Mutating an antibody Fv against DamX

The target was the cell division protein DamX from Pseudomonas fluorescens.

Target sequence: MTVAKAAGGSWYAGQPTGNYVVQILGTSSESAAQNFVKEQGGEYRYFKKVLNGKPLYVITYGNFANRDAAVSAIKALPAKVQAGKPWPRTVASVQQELATTR

Starting Fv, numbered sequentially along each chain: VH: QVQLQQSGPELEKPGASVKISCKASGYTSTEFYMNWVKQSHGKSLEWIGLIDAEDGKTSYNQKFRGKATLTVDKSSSTAYMDLLSLTSEDSAVYFCAREDKRNPIEAYWGSGTPVTVSS VL: DIELTQSPAIMSASPGEKVTMTCSASSSKLKLHWYQQKSGTSPKRWIYDASNLMSGVPGRFSGSGSGNSYSLTISSVEAEDDATYYCQQDMYIPYTFGSGTKVEIK

Predicted structure:
Amino acid sequence: MTVAKAAGGSWYAGQPTGNYVVQILGTSSESAAQNFVKEQGGEYRYFKKVLNGKPLYVITYGNFANRDAAVSAIKALPAKVQAGKPWPRTVASVQQELATTR
Amino acid sequence: QVQLQQSGPELEKPGASVKISCKASGYTSTEFYMNWVKQSHGKSLEWIGLIDAEDGKTSYNQKFRGKATLTVDKSSSTAYMDLLSLTSEDSAVYFCAREDKRNPIEAYWGSGTPVTVSS
Amino acid sequence: DIELTQSPAIMSASPGEKVTMTCSASSSKLKLHWYQQKSGTSPKRWIYDASNLMSGVPGRFSGSGSGNSYSLTISSVEAEDDATYYCQQDMYIPYTFGSGTKVEIK
């Protein structure tokens, strides 16, 4: 049985903790997250976390040296993506969530 | 479990103002939006607006501009709503509803604050 | 403002029956959620983004739909499902709720 629990997780672990990513959306469907990343390409990635005993797949965009750069990047995203209230968060916060999900 | 504690019932005269509070018990964070919702007796729910706890920015339903003012105290993670110039049409139960930014599926609702404006 | 029209306003069902309620939206491209509210209590988010059940929601509940038309189905109602169900969108300001479907279990 192949489990995709580590999909995208190792990339976040290798990034500077003070960097920022933009959280785009969360979904309970891994196939929806995979399709989103495949269709958008580029700098979109996702990771898995567990929330209340169930998987949540979180899609992120980019890798920015500081919060202002992440905020500026949000303004350049497509209008449909912006409507989802993208949120700039630290790589450290993603790494913390990955560590507690194992 | 995170629970939202709202301030207690209010009985007011027309023309008065009231300030309603909403605070999570336990752990505090600024990574949330606080929504406010009105439910008049026997009626559906009306969204009043929201405040972003990280930067204090607000978005209002135009219907409630001038009636409601939303604020947040970041140090206590407590959100407030002021209702001004009360009339009998403001009699309702007012709910706060917290949206967690890290877990965007989740929404937590307070138990509601009844406001009664005497006619 | 985005109008959400729920149907029916009230329905009665006996335990074990299948019930379906609808929510029609005046615009497409929405994030549409469902809430359950029991008498005297606050609403609880029940279904997120059309079809994702919230934690603790029994598997007899399901949601479907897209665009302008959404539905909530209870495959086999139980007494505890006696409540009012609201649809809600949070894509466009002001966020709006439907008028509700009250489900009465006999």

All structures and outcomes here were computed, and none was measured in an experiment.

1. The first step combined VH Y33I and VH I105P. Y33 had rested against target K85, and I105 against target L56. The pair was predicted to destabilize the complex severely, and the starting design remained the template. No reliable binding mode emerged, and neither mutation could be blamed individually.

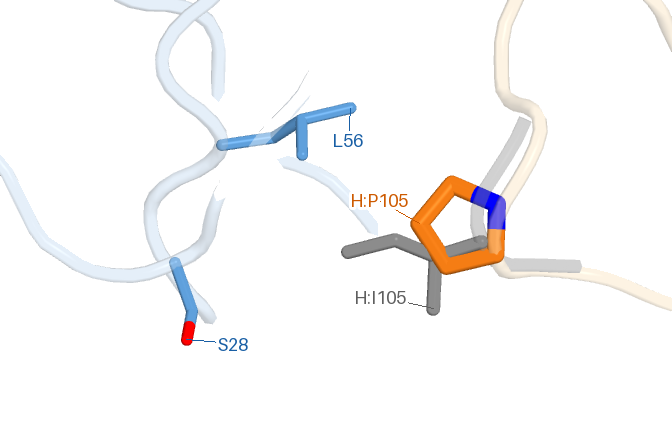
VH I105P is overlaid on the template's pose near target S28 and L56, with the old side chain gray, the new one orange and target residues blue. In every panel, a dashed line is a polar contact in that particular model; some don't hold up in repeat predictions, and the text doesn't count them.

2. VH R102Y replaced a CDR-H3 arginine that lay against target W87, close to the like charge of target R89. A much weaker binder was expected. The variant could not be placed with confidence, suggesting that the arginine's fit against W87 outweighed any repulsion.

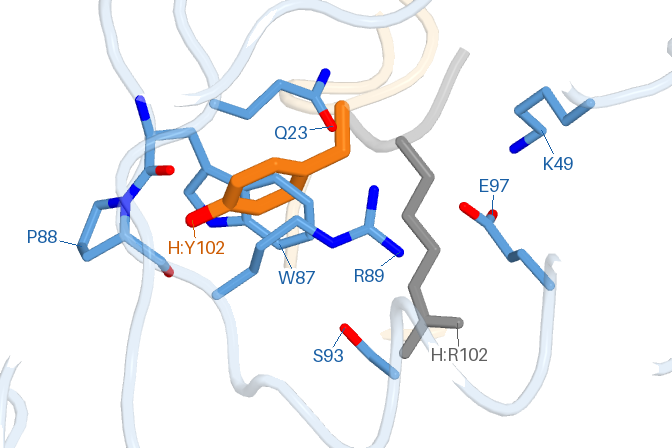
VH R102Y is overlaid on the template's pose near target W87 and R89.

3. VL N52V was paired with VL I93T. N52 had hydrogen-bonded to target S28, while I93 had no consistent contact. Together they were predicted to stabilize the complex, and both entered the template. V52 and VH I105 now packed against target K54, and T93 grazed target K85. VL Y48 met target L56, VL D49 gained a hydrogen bond to target T27, and VL K29 no longer sat near the like charge of target K80. The benefit may have come from this wider settling of the interface.

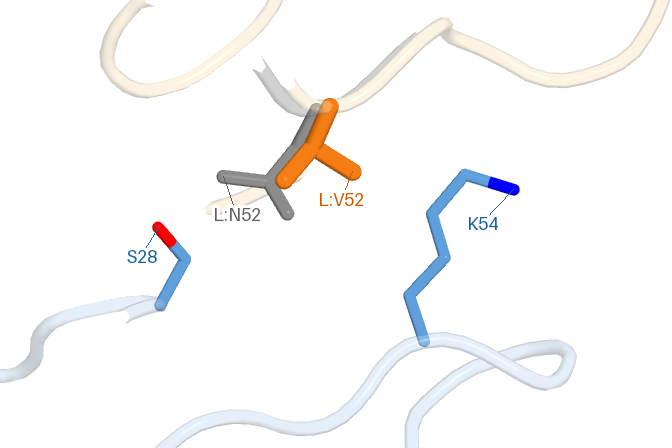
VL N52V is shown near target S28 and K54, with the earlier binder overlaid on the new pose.

4. VH R102G removed the side chain that packed on target W87, at a position whose backbone hydrogen-bonded to target K49. The model predicted strong destabilization. No dependable pose was found, probably because glycine gave up the packing and loosened the loop.

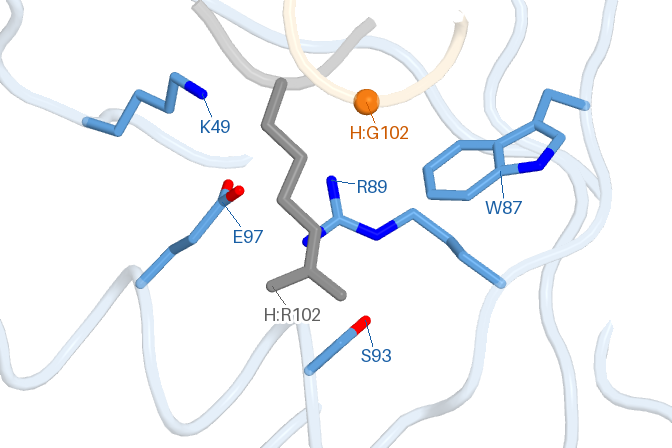
VH R102G is shown with target K49, W87 and R89.

5. VH R102D reversed the charge beside target W87 and R89, while VL S55E replaced a serine that only brushed target K54. This variant was expected to be a far weaker binder. Its placement was uncertain, although both acids might have complemented nearby positive charges. The second mutation clouded the comparison, but the result again suggested a need for arginine at VH 102.

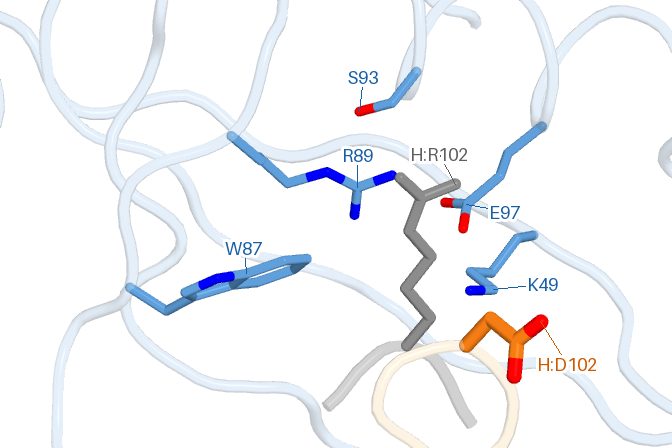
VH R102D is overlaid on the template's pose near target W87 and R89.

6. VH Y33F removed the hydroxyl from the ring against target K85. Alongside it, VL D49R replaced an aspartate that hydrogen-bonded to target T27 and S28, including the S28 backbone. Severe destabilization was predicted, with no credible pose. A long, positive arginine would be unlikely to reproduce the aspartate's hydrogen bonds, though Y33F may also have contributed.

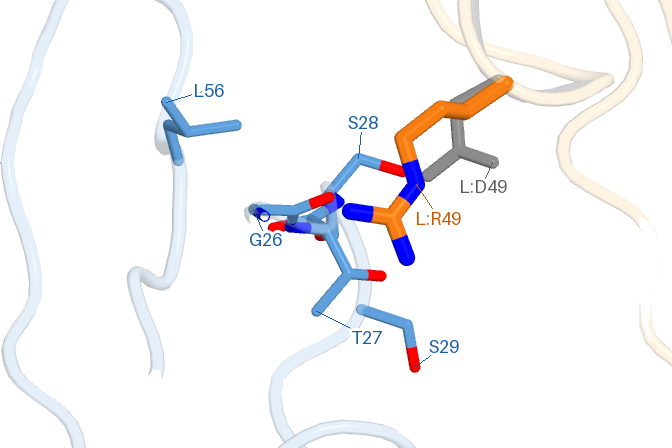
VL D49R is overlaid on the template's pose near target G26, T27, S28 and S29.

7. VH L50D put an acid in CDR-H2 where leucine had packed against target K85. It was expected to give a stronger binder and was carried forward. D50 formed a salt bridge with K85, probably suiting the lysine's charged tip better than a hydrocarbon had.

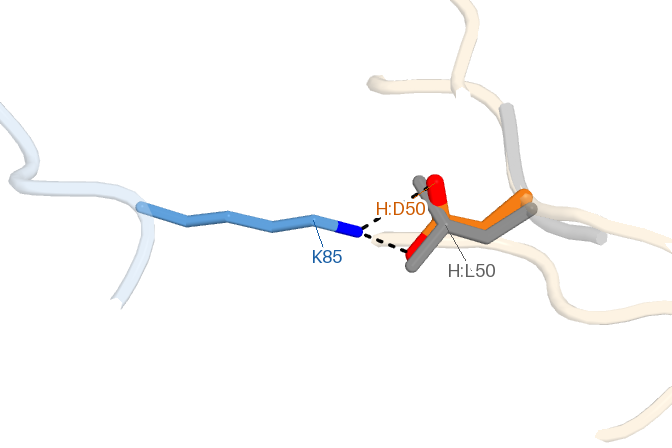
VH L50D is shown with target K85.

8. VL K31L and VL T93A altered a lysine that skimmed target G26 and a threonine with no persistent contact. The pair was predicted to destabilize the complex and was dropped. L31 still skimmed G26, and A93 lightly touched target A83. Nearby, VL Y95 exchanged its hydrogen bond to target K85 for packing alone, a possible cause of the decline.

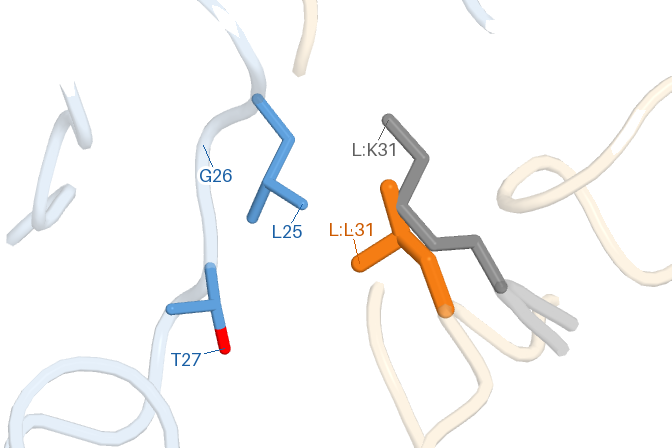
VL K31L is shown with target L25, G26 and T27.

9. VH D50L restored leucine in place of the salt bridge to target K85, and VH E54F replaced a glutamate hydrogen-bonded to target W87. A weaker binder was expected. L50 packed against K85 and F54 against target R67, while VH E99 regained a salt bridge to K85 seen in the starting design. These contacts apparently did not repay the two polar interactions lost.

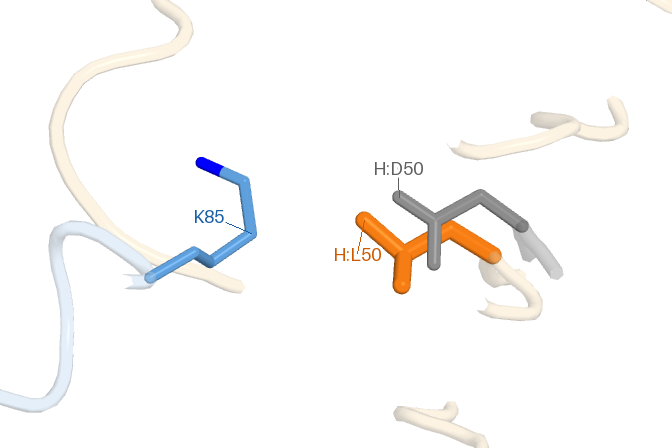
VH D50L is shown with target K85.

10. VH E54F was then made alone, replacing the hydrogen-bond partner of target W87 while keeping VH D50. The predicted destabilization was large. F54 again lay against target R67, and VL Y95 lost its hydrogen bond to target K85. That bond had survived in step 9, which might explain the milder setback there.

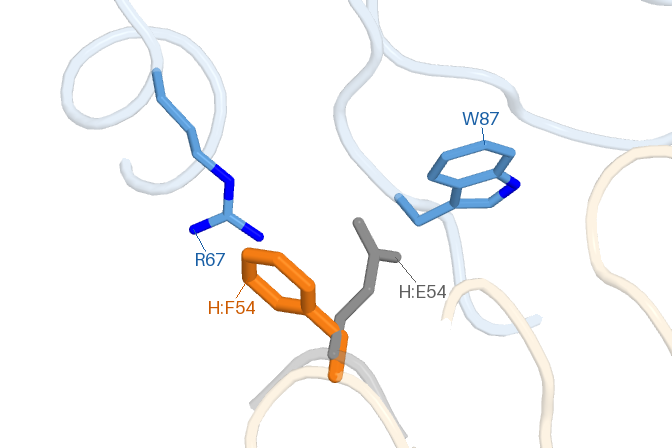
VH E54F is shown with target R67 and W87.

11. VH E54F, at the glutamate bonded to target W87, was combined with VL M91K, at a methionine just touching target L25. The result was expected to be a much weaker binder. F54 met target R67, the VL Y95 hydrogen bond disappeared again, and K91 found no lasting partner. Since E54F alone had been very damaging, little could be inferred about the lysine.

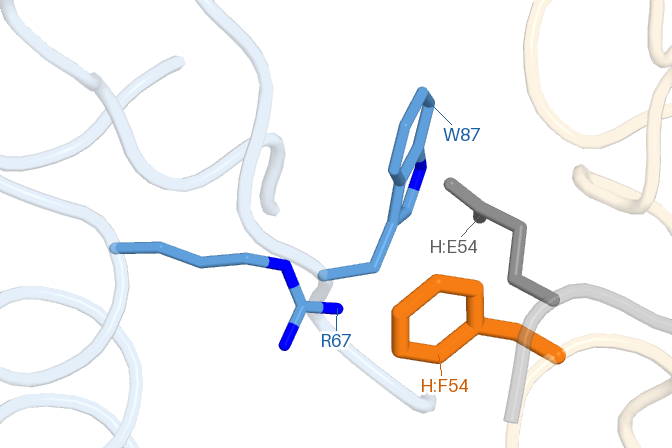
VH E54F, from the double mutant, is shown with target R67 and W87.

12. VH Y33W enlarged the CDR-H1 ring that rested on target K85. It was predicted to stabilize the complex and joined the template. W33 reached both K85 and target W87, and VH E99 formed its salt bridge to K85. VL Y92 packed against target A83, whose backbone hydrogen-bonded to that of VL T93. The broader ring and these added contacts apparently outweighed the loss of VH I105 packing on target L56 and of the VH E54 bond to W87. That bond was therefore dispensable here, and the harm from E54F may have owed more to the phenylalanine's bulk.

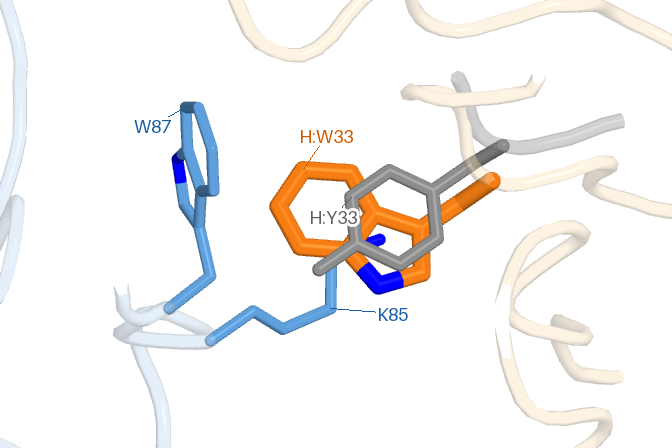
VH Y33W is shown with target K85 and W87.

13. VL L53I changed a leucine in marginal contact with target K54. Predicted stability was essentially unchanged, and the template was kept. Isoleucine made the same faint contact, so branching probably mattered little at this edge.

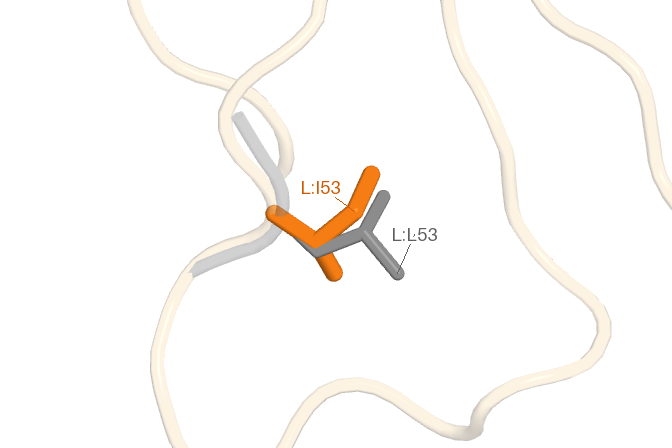
VL L53I is shown, with no target residue near enough to be drawn.

14. VL M91L replaced a methionine that by now packed against target L25. The variant was expected to bind about as well as the template and was not adopted. L91 lightly touched target L25, A83 and G84, perhaps trading one firm contact for several weak ones.

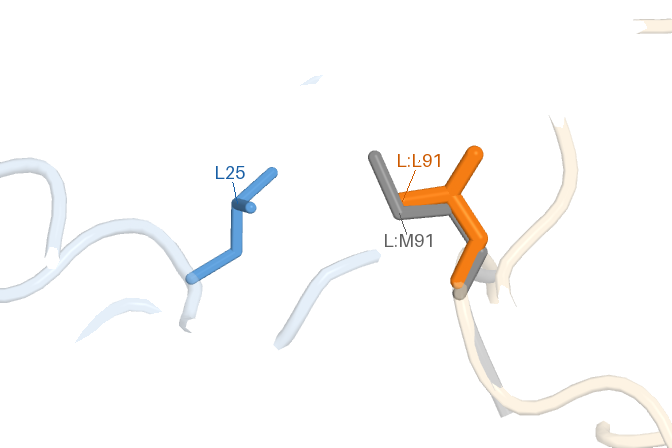
VL M91L is shown with target L25.

15. VL Y48F changed a framework tyrosine that grazed target G26, S28 and L56, and VL M91R changed the methionine against target L25. A stronger binder was expected, and both mutations passed into the template. F48 packed against S28 and L56, while R91 kept the L25 contact. Losing the hydroxyl may have let the ring sit closer, and arginine's long aliphatic stem could stand in for methionine, but their contributions were not separated.

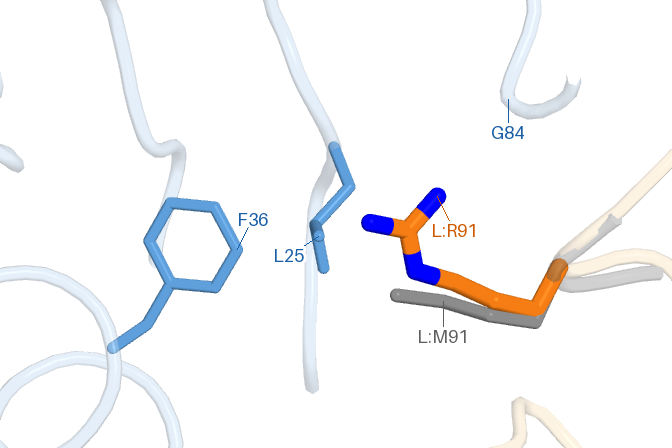
VL M91R is shown with target L25, F36 and G84.

16. VH W33Q put a flexible amide in place of the ring spanning target K85 and W87. It was predicted to destabilize the complex greatly. Q33 scarcely reached K85, and both VH E99 and VL Y95 lost their interactions with that lysine, although VH S59 gained a hydrogen bond to it. The tryptophan had probably helped hold K85 among its partners.

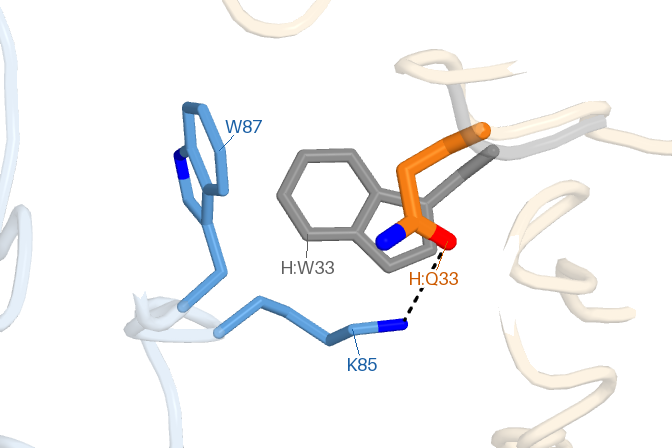
VH W33Q is shown with target K85 and W87.

The best design was the template from step 15, carrying VH Y33W and L50D with VL Y48F, N52V, M91R and I93T. Its interface was modelled with confidence, and it was expected to be a far stronger binder than the starting Fv.

Final sequence: VH: QVQLQQSGPELEKPGASVKISCKASGYTSTEFWMNWVKQSHGKSLEWIGDIDAEDGKTSYNQKFRGKATLTVDKSSSTAYMDLLSLTSEDSAVYFCAREDKRNPIEAYWGSGTPVTVSS VL: DIELTQSPAIMSASPGEKVTMTCSASSSKLKLHWYQQKSGTSPKRWIFDASVLMSGVPGRFSGSGSGNSYSLTISSVEAEDDATYYCQQDRYTPYTFGSGTKVEIK

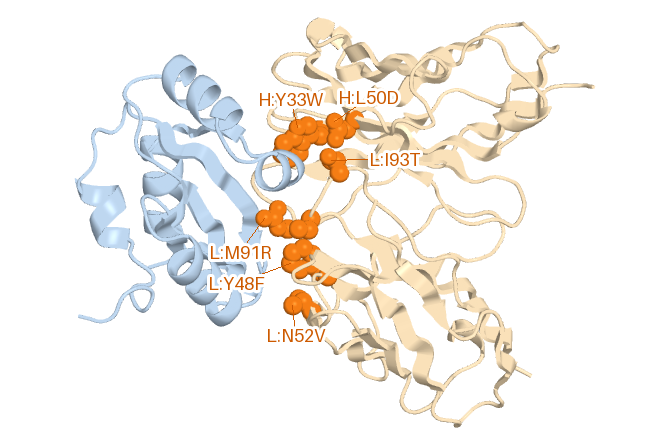
The final complex is shown with the target pale blue, the binder pale orange and the side chains that differ from the start as orange spheres.

The predictions favored a binder that enclosed target K85 and covered target W87. That meant a broad aromatic ring at VH 33, best as tryptophan, acids at VH 50 and 99, and a hydrogen-bonding tyrosine at VL 95. They also favored arginine at VH 102, with VH K101 beside it on W87, despite the nearby positive charge of target R89.

Around this core, the favored design placed a short acid at VL 49 against target T27 and S28. Nonpolar side chains at VL 48, VL 52, VH 104 and VH 105 covered target L51, L56 and the stem of K54. A long side chain at VL 91 met target L25, and VL Y92 and T93 engaged target A83, though several of these positions were tested only in pairs or not at all.

The predictions argued against replacing VH R102, shrinking the ring at VH 33, placing phenylalanine at VH 54, or disturbing the VL Y95 hydrogen bond to target K85. Arginine at VL 49 was also suspect, while conservative hydrophobic swaps at VL 53 and 91 offered no predicted gain.